Mutating a minibinder against a bacterial chemoreceptor zinc-binding domain

A proline stood in a loop between two helices, at one end of the site we will be looking at. It belonged to our target, a bacterial chemoreceptor zinc-binding domain-containing protein, and facing it was a minibinder of 92 residues. Every verdict on binding here was computed from predicted structures, and nothing was measured.

The target sequence was: MNDSEKKEKINAAISAHFAWFGRIKNAIATGKSEFNPDVVKADSKCEFGQWIYSDMRGMCPNEKVFQDIRTTHAEFHKLASEALSMALSGQQAAATNEIAPSGKLTILSGKLVLLLRQL

The starting binder was: SLTEEEKKAEEAFTEFLKNQILLREVIQELRRNGGSEEEIEAVKRKFRKKMLEFLSMLEKALERRRERGDKEGDELYDDMLYFMEFQIALFQ

Backbone model:
Amino acid sequence: MNDSEKKEKINAAISAHFAWFGRIKNAIATGKSEFNPDVVKADSKCEFGQWIYSDMRGMCPNEKVFQDIRTTHAEFHKLASEALSMALSGQQAAATNEIAPSGKLTILSGKLVLLLRQL
Amino acid sequence: SLTEEEKKAEEAFTEFLKNQILLREVIQELRRNGGSEEEIEAVKRKFRKKMLEFLSMLEKALERRRERGDKEGDELYDDMLYFMEFQIALFQ
Repeated sequence: MNDSEKKEKINAAISAHFAWFGRIKNAIATGKSEFNPDVVKADSKCEFGQWIYSDMRGMCPNEKVFQDIRTTHAEFHKLASEALSMALSGQQAAATNEIAPSGKLTILSGKLVLLLRQL
Repeated sequence: SLTEEEKKAEEAFTEFLKNQILLREVIQELRRNGGSEEEIEAVKRKFRKKMLEFLSMLEKALERRRERGDKEGDELYDDMLYFMEFQIALFQ
């Protein structure tokens, strides 16, 4: 994979994961979503997850960076699933707290982006 | 390779993210030490002001980029801008 292809994959991953904030906000506002939390929970189904579990390991500067990306991404999917579930079950304040500036999902997305800049 | 405007935009976004992580840590420490809600709100206001500075830096860099006619990666930079605006709007 050349540097241009790697950068495109990184940018796509960032955009795809930021899209979850809008999806969760919409679920908070409407109480509905086209996304199933049980499916969202799976970190291996998105394109970025497929990259993590295929050839990303060899592209990382060391094993710690790879494992930090993998675990941060997995936790992001877990918390996105939880926030979506909260929104769908009438727990709008709790879901809002997860996507707010100091919220858990927000912090994980920031950490993931910072890790991706090491690739 | 990134242009100077793209580097500045990505740097502003990086600093925004680092400051969000710091905000969470500061709030957690205040709560552990019995900090009042008023003290927490004062920290939030200070960080919101700083976040607005990073947003302004990103907006200026993207304006300069558009003046050159550069369109590559517009979706990513639009998402960064949206995310920063979204987060600032959620400050209480």

That proline was P101. The binder's first helix ran from it along the target's I107, G110, V113, L114 and R117. Its third helix crossed the target's S15, F18, F21 and K25 and reached I99. Each step mutated the best design so far.

We began with F to L at position 83, in the binder's third helix. Scoring against the target placed its predicted binding far below that of the starting design. The phenylalanine had rested against the target's F18 and F21, whereas the leucine variant could not be placed reliably. Perhaps leucine was too small to fill the space beside those two rings. F83 stayed.

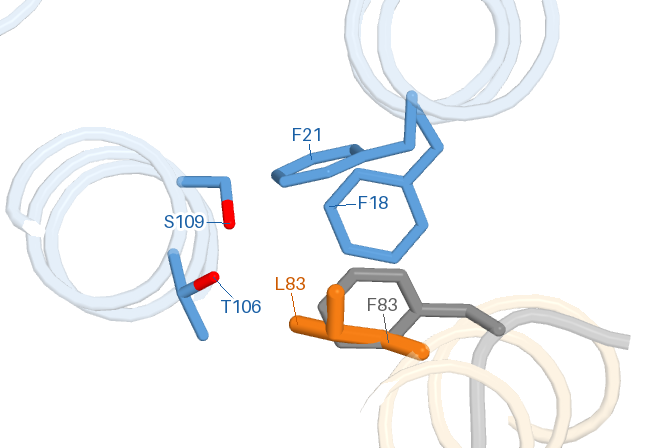
F to L at position 83, with the old side chain in gray, the new one in orange, and the target's F18, F21, T106 and S109 in blue. Each close-up shows one of several predicted models, with close polar atoms joined by dashes; the text goes by what most predictions agree on, which may be fewer bonds.

Introducing R to T at position 24, in the first helix, was predicted to raise binding greatly. Arginine had hydrogen-bonded to the backbone of the target's S102 and leaned on I107. Threonine kept only the I107 contact, and the binder's E10 lost its salt bridge to the target's R117. Those losses did not explain the gain, but T24 was carried forward.

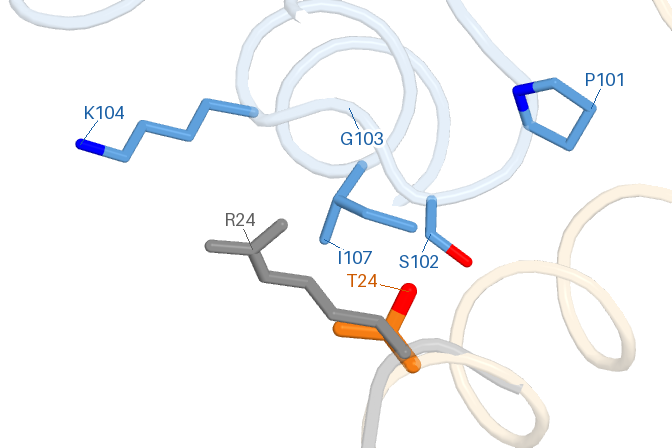
R to T at position 24, near the target's P101, S102 and I107.

Carrying Q to Y at position 87, in the third helix, the binder was expected to be far weaker than the best design so far. Glutamine had made a hydrogen bond to the backbone of the target's I99, and with tyrosine no dependable arrangement emerged. A rigid ring probably could not present its polar tip at the same spot. Q87 remained.

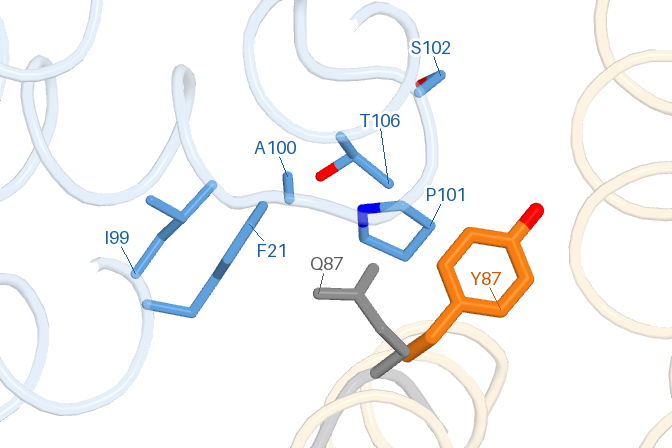
Q to Y at position 87, among the target's F21, I99, P101 and T106.

Next came F to I at position 91, in the loop at the binder's end, and its predicted binding fell far below the best design so far. Both residues touched the target's P101, and the binder's Q20 even gained contacts with the target's P101 and T106. The contacts left the drop unexplained, although an aromatic face often stacks well on proline. F91 was retained.

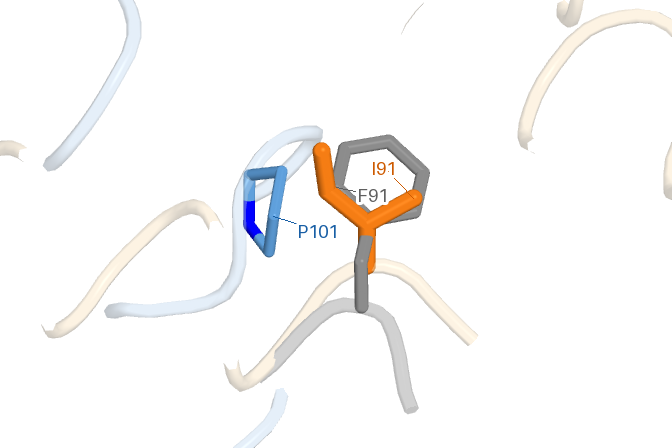
F to I at position 91, beside the target's P101.

Introducing L to Y at position 23, in the first helix, raised modelled binding. Leucine had only grazed the target's S102, and tyrosine made no consistent contact at all. Elsewhere, the binder's E10 regained its salt bridge with the target's R117, so the benefit may have been indirect. Y23 joined the design.

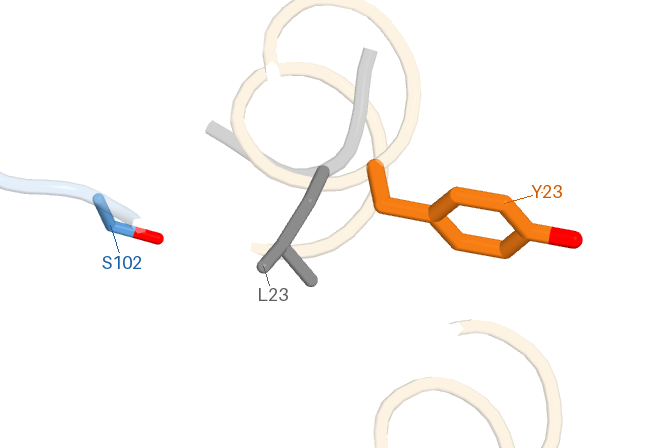
L to Y at position 23, with the target's S102.

With D to N at position 79, in the third helix, the binder was predicted to be stronger than the best design so far. Aspartate had touched and hydrogen-bonded to the target's S15. Asparagine kept that hydrogen bond, added one to the backbone of S15, and reached A19. Its amide can donate hydrogen bonds as well as accept them, which plausibly suited this surface better than a carboxylate. N79 was kept.

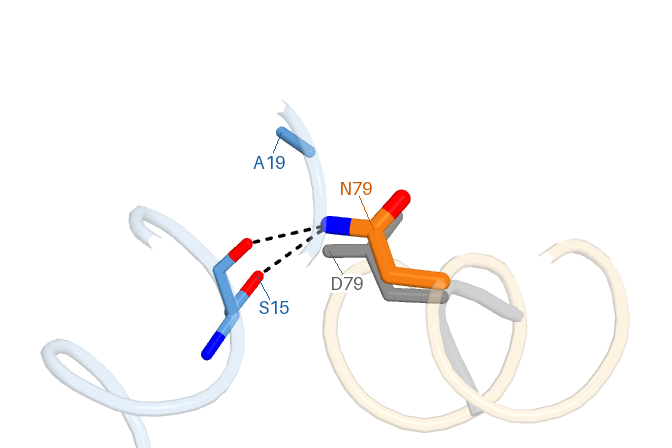
D to N at position 79, facing the target's S15 and A19.

Scoring of Q to N at position 87 put its expected binding far below the best design so far. Glutamine had bonded to the backbone of the target's I99 and now also lay against P101, while the asparagine variant had no trustworthy placement. The amide was the same but the chain was one carbon shorter, suggesting that reach mattered. The mutation was dropped.

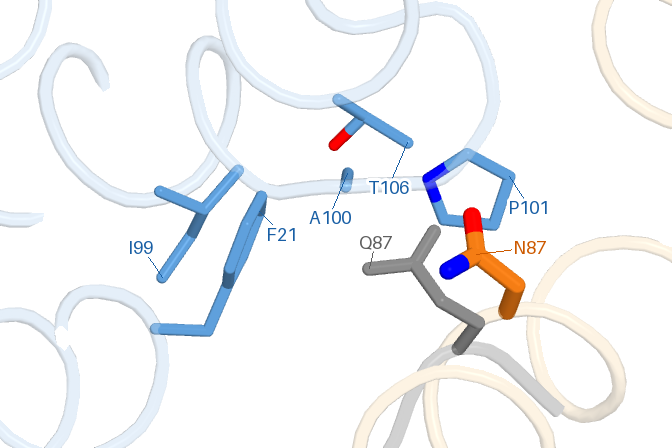
Q to N at position 87, overlaid on the earlier design's pose, with the target's I99, P101 and T106.

Introducing E to D at position 10, in the first helix, left predicted binding about the same. By this stage the glutamate was paired with the target's K7. The shorter aspartate lost that salt bridge and merely brushed the target's R117, and the binder's L2 also lost touch with K7. Apparently these peripheral contacts contributed little. E10 stayed.

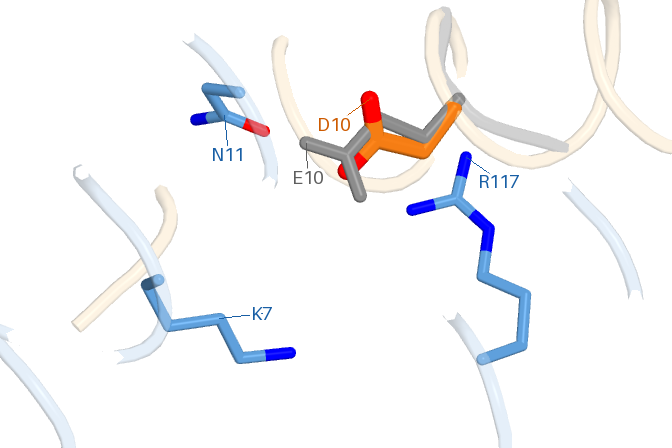
E to D at position 10, near the target's K7, N11 and R117.

Carrying Q to V at position 87, the binder was computed to be much weaker. Glutamine's contacts with the target's I99 and P101 gave way to a complex too uncertain to interpret. Valine is short and its side chain cannot hydrogen-bond, so it presumably could not stand in for glutamine. It was set aside.

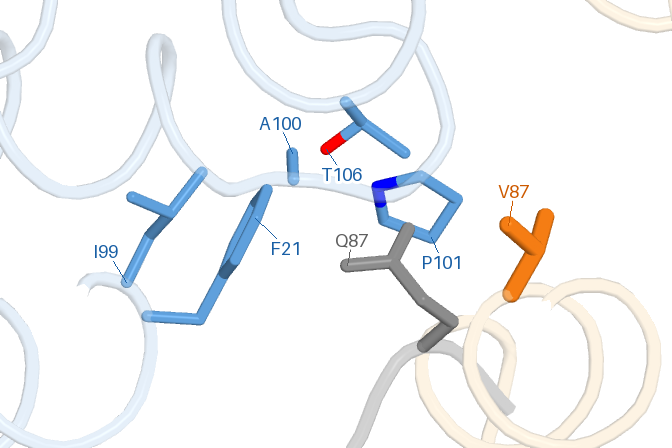
Q to V at position 87, with the target's I99, A100 and P101.

The next step, N to H at position 79, came out about level with the best design so far in predicted binding. Histidine reproduced the hydrogen bonds to the target's S15 and the contact with A19, though the binder's F86 lost contact with the target's F21. This fitted a preference for a largely neutral hydrogen-bond donor. N79 remained.

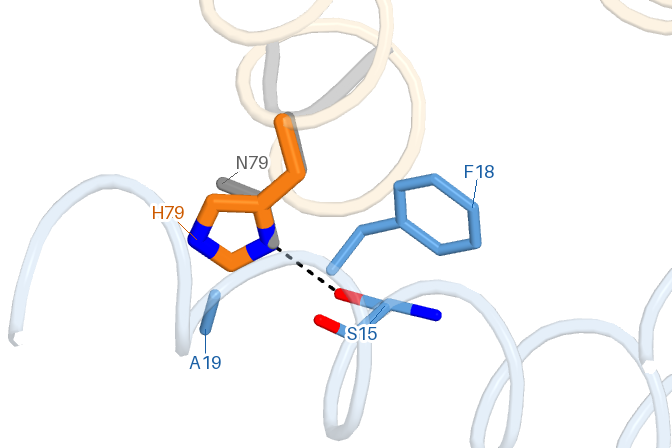
N to H at position 79, beside the target's S15, F18 and A19.

Introducing F to H at position 13, in the first helix, left modelled binding essentially intact. Phenylalanine had nestled against the target's I14, F18 and V113. Histidine kept F18 and exchanged the others for contact and a hydrogen bond with the target's R117. The polar gain may have offset the hydrophobic loss. F13 stayed.

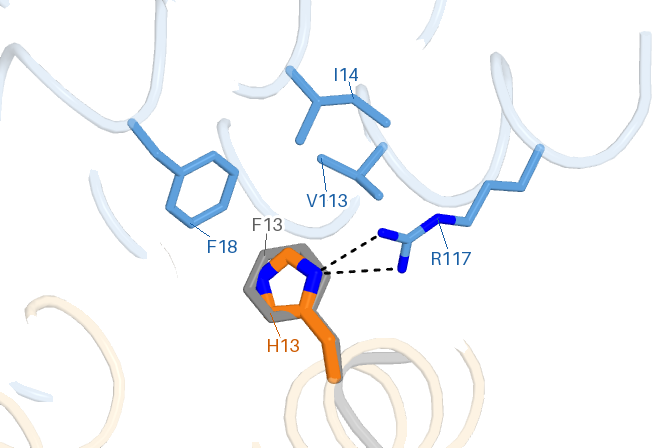
F to H at position 13, among the target's I14, F18, V113 and R117.

With Q to W at position 87, the binder was expected to be far weaker than the best design so far. Where glutamine had engaged the target's I99 and P101, tryptophan yielded no convincing binding geometry. Its indole can donate a hydrogen bond, but was probably too bulky to do so here. It was not adopted.

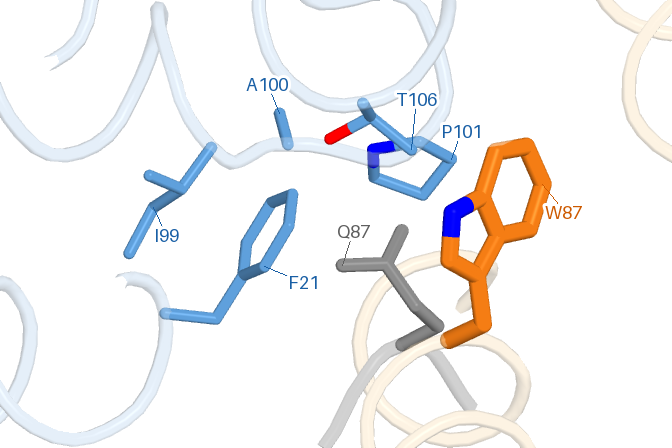
Q to W at position 87, near the target's F21, I99 and P101.

Two mutations then came together, G to N at position 73, in a binder loop, and F to L at position 86, in the third helix. Scoring placed the pair above the best design so far in predicted binding. Glycine had made no stable contact, and asparagine just skimmed the target's N11. Leucine kept phenylalanine's contacts with the target's F21 and K25 but gave up I99.

Other contacts shifted too. The binder's Q20 settled against the target's P101 and T106, its N79 reached the target's F18, and its L2 and L90 left the target's K7 and P101, respectively. Neither mutation could be credited alone, and both were carried forward.

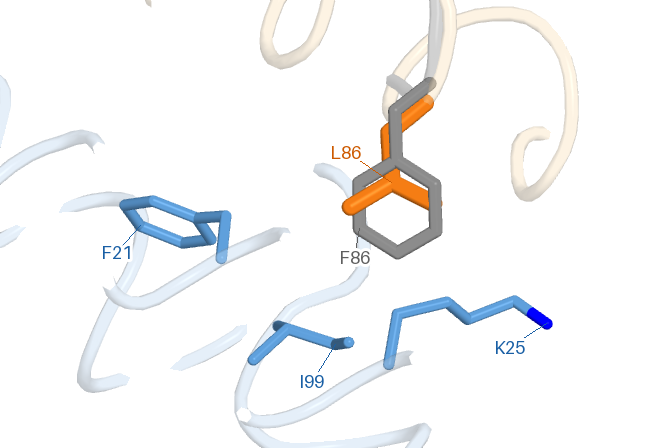
F to L at position 86, with the target's F21, K25 and I99.

Introducing T to A at position 24 together with F to M at position 83 was predicted to lower binding sharply. Alanine still touched the target's S102 and I107 but lacked the hydrogen bond that threonine by now made to S102. Methionine held the target's F21 while losing F18 and T106. The binder's Y23 picked up a contact with S102, but its E10 lost the bridge to the target's K7 and its F13 came away from the target's I14 and V113. The earlier leucine result made position 83 a suspect, though this step could not separate the two. Both were discarded.

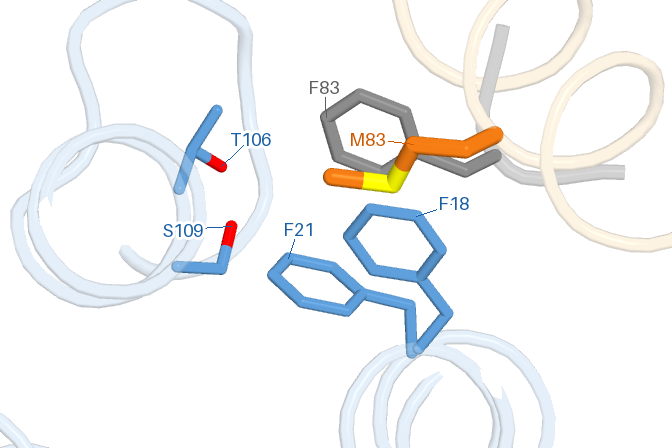
F to M at position 83, beside the target's F18, F21 and T106.

Carrying Q to I at position 87, the binder was modelled as far weaker. Glutamine had held the target's I99 backbone and P101, while the isoleucine variant could not be positioned with any certainty. Hydrophobic bulk was apparently no substitute for the hydrogen bond, and Q87 stayed.

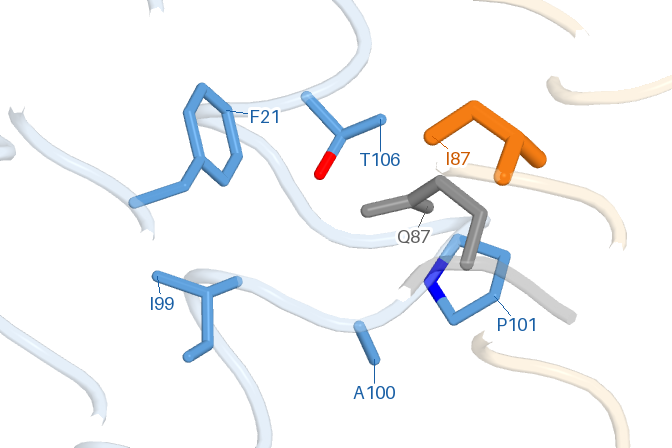
Q to I at position 87, near the target's I99, P101 and T106.

Scoring of T to K at position 24 put its predicted binding roughly level with the best design so far. Both residues lay against the target's S102 and I107 and hydrogen-bonded to S102, lysine through that residue's backbone. Since lysine was tolerated, length or positive charge alone seemed unlikely to explain arginine's poorer showing. T24 was retained.

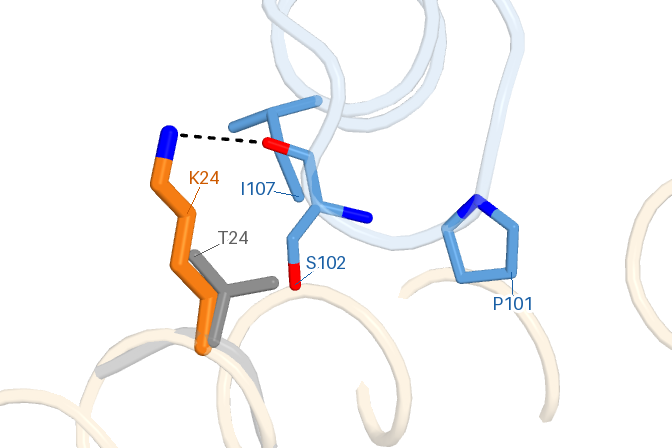
T to K at position 24, with the target's P101, S102 and I107.

Introducing Y to F at position 82, in the third helix, left computed binding about unchanged. Tyrosine had covered the target's G22, and phenylalanine touched F21 and K25 as well. The hydroxyl seemed dispensable, and the extra contacts brought no clear benefit. Y82 remained.

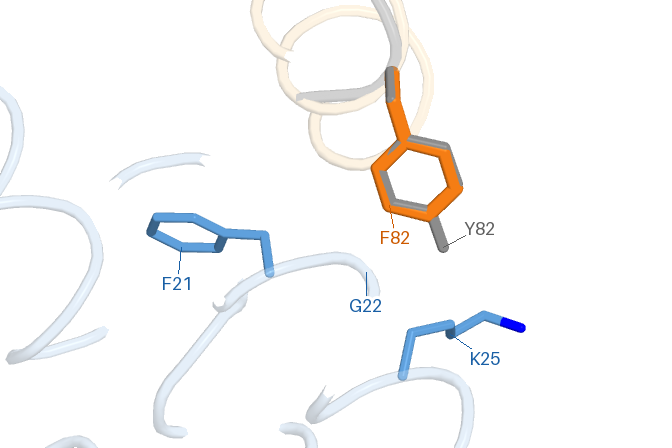
Y to F at position 82, facing the target's F21, G22 and K25.

Carrying Q to F at position 20, in the first helix, and L to I at position 86, the binder was predicted to be far weaker. Phenylalanine kept glutamine's contacts with the target's P101 and T106 but lost the hydrogen bond to the P101 backbone. Isoleucine met the target's F21 and K25, as leucine had. Meanwhile the binder's F13 lost the target's I14 and V113, and its I21 lost the target's I107. The missing bond, isoleucine's branching, or both may have unsettled the fit. Neither mutation was kept.

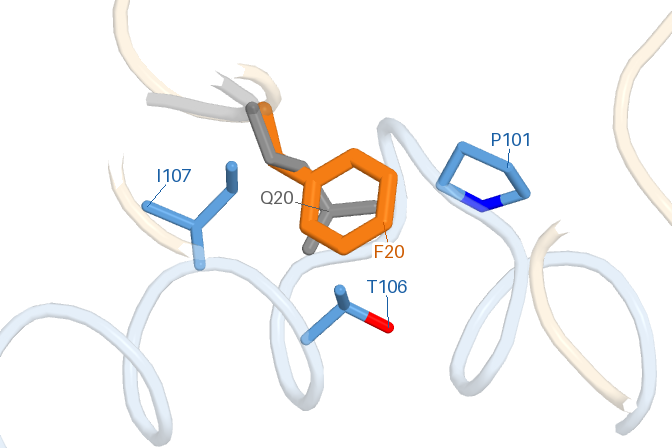
Q to F at position 20, beside the target's P101, T106 and I107.

The best design overall therefore carried Y23, T24, N73, N79 and L86. Its interface was confidently modelled, and its predicted binding was far better than that of the starting design.

Its sequence was: SLTEEEKKAEEAFTEFLKNQILYTEVIQELRRNGGSEEEIEAVKRKFRKKMLEFLSMLEKALERRRERGDKENDELYDNMLYFMELQIALFQ

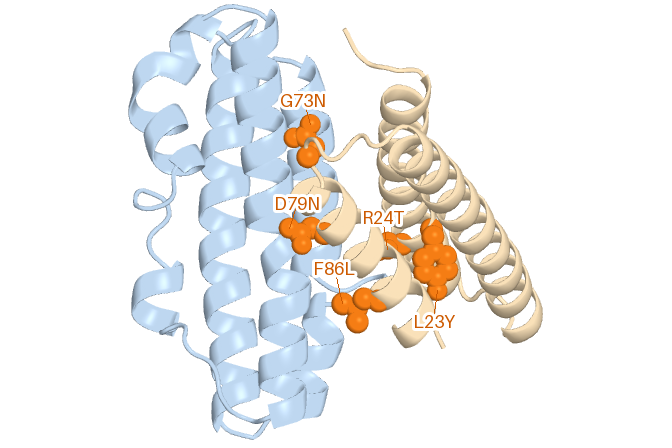
The whole final complex, with the target in pale blue, the binder in pale orange, and side chains that differ from the start as orange spheres.

So what did this target want? Most clearly, the predictions favored glutamine at binder position 87, reaching the backbone of the target's I99. Shorter, branched and aromatic replacements all fared far worse. They also favored phenylalanine at position 83, against the target's F18 and F21, and at position 91, against its P101, and argued for avoiding aliphatic replacements at either. Glutamine at position 20 looked worth preserving for its backbone hydrogen bond, although it was never changed alone.

Around that core, the predictions favored asparagine or histidine over aspartate at binder position 79, facing the target's S15. They preferred threonine or lysine to arginine at position 24, and tyrosine to leucine at position 23, for reasons the contacts did not reveal. Asparagine at 73 and leucine at 86 were supported only as a pair, while positions 10, 13 and 82 each tolerated the one substitution tried. Overall, the favored binder set aromatic rings against the target's phenylalanines and proline, and offered its exposed backbone hydrogen-bond donors of suitable reach.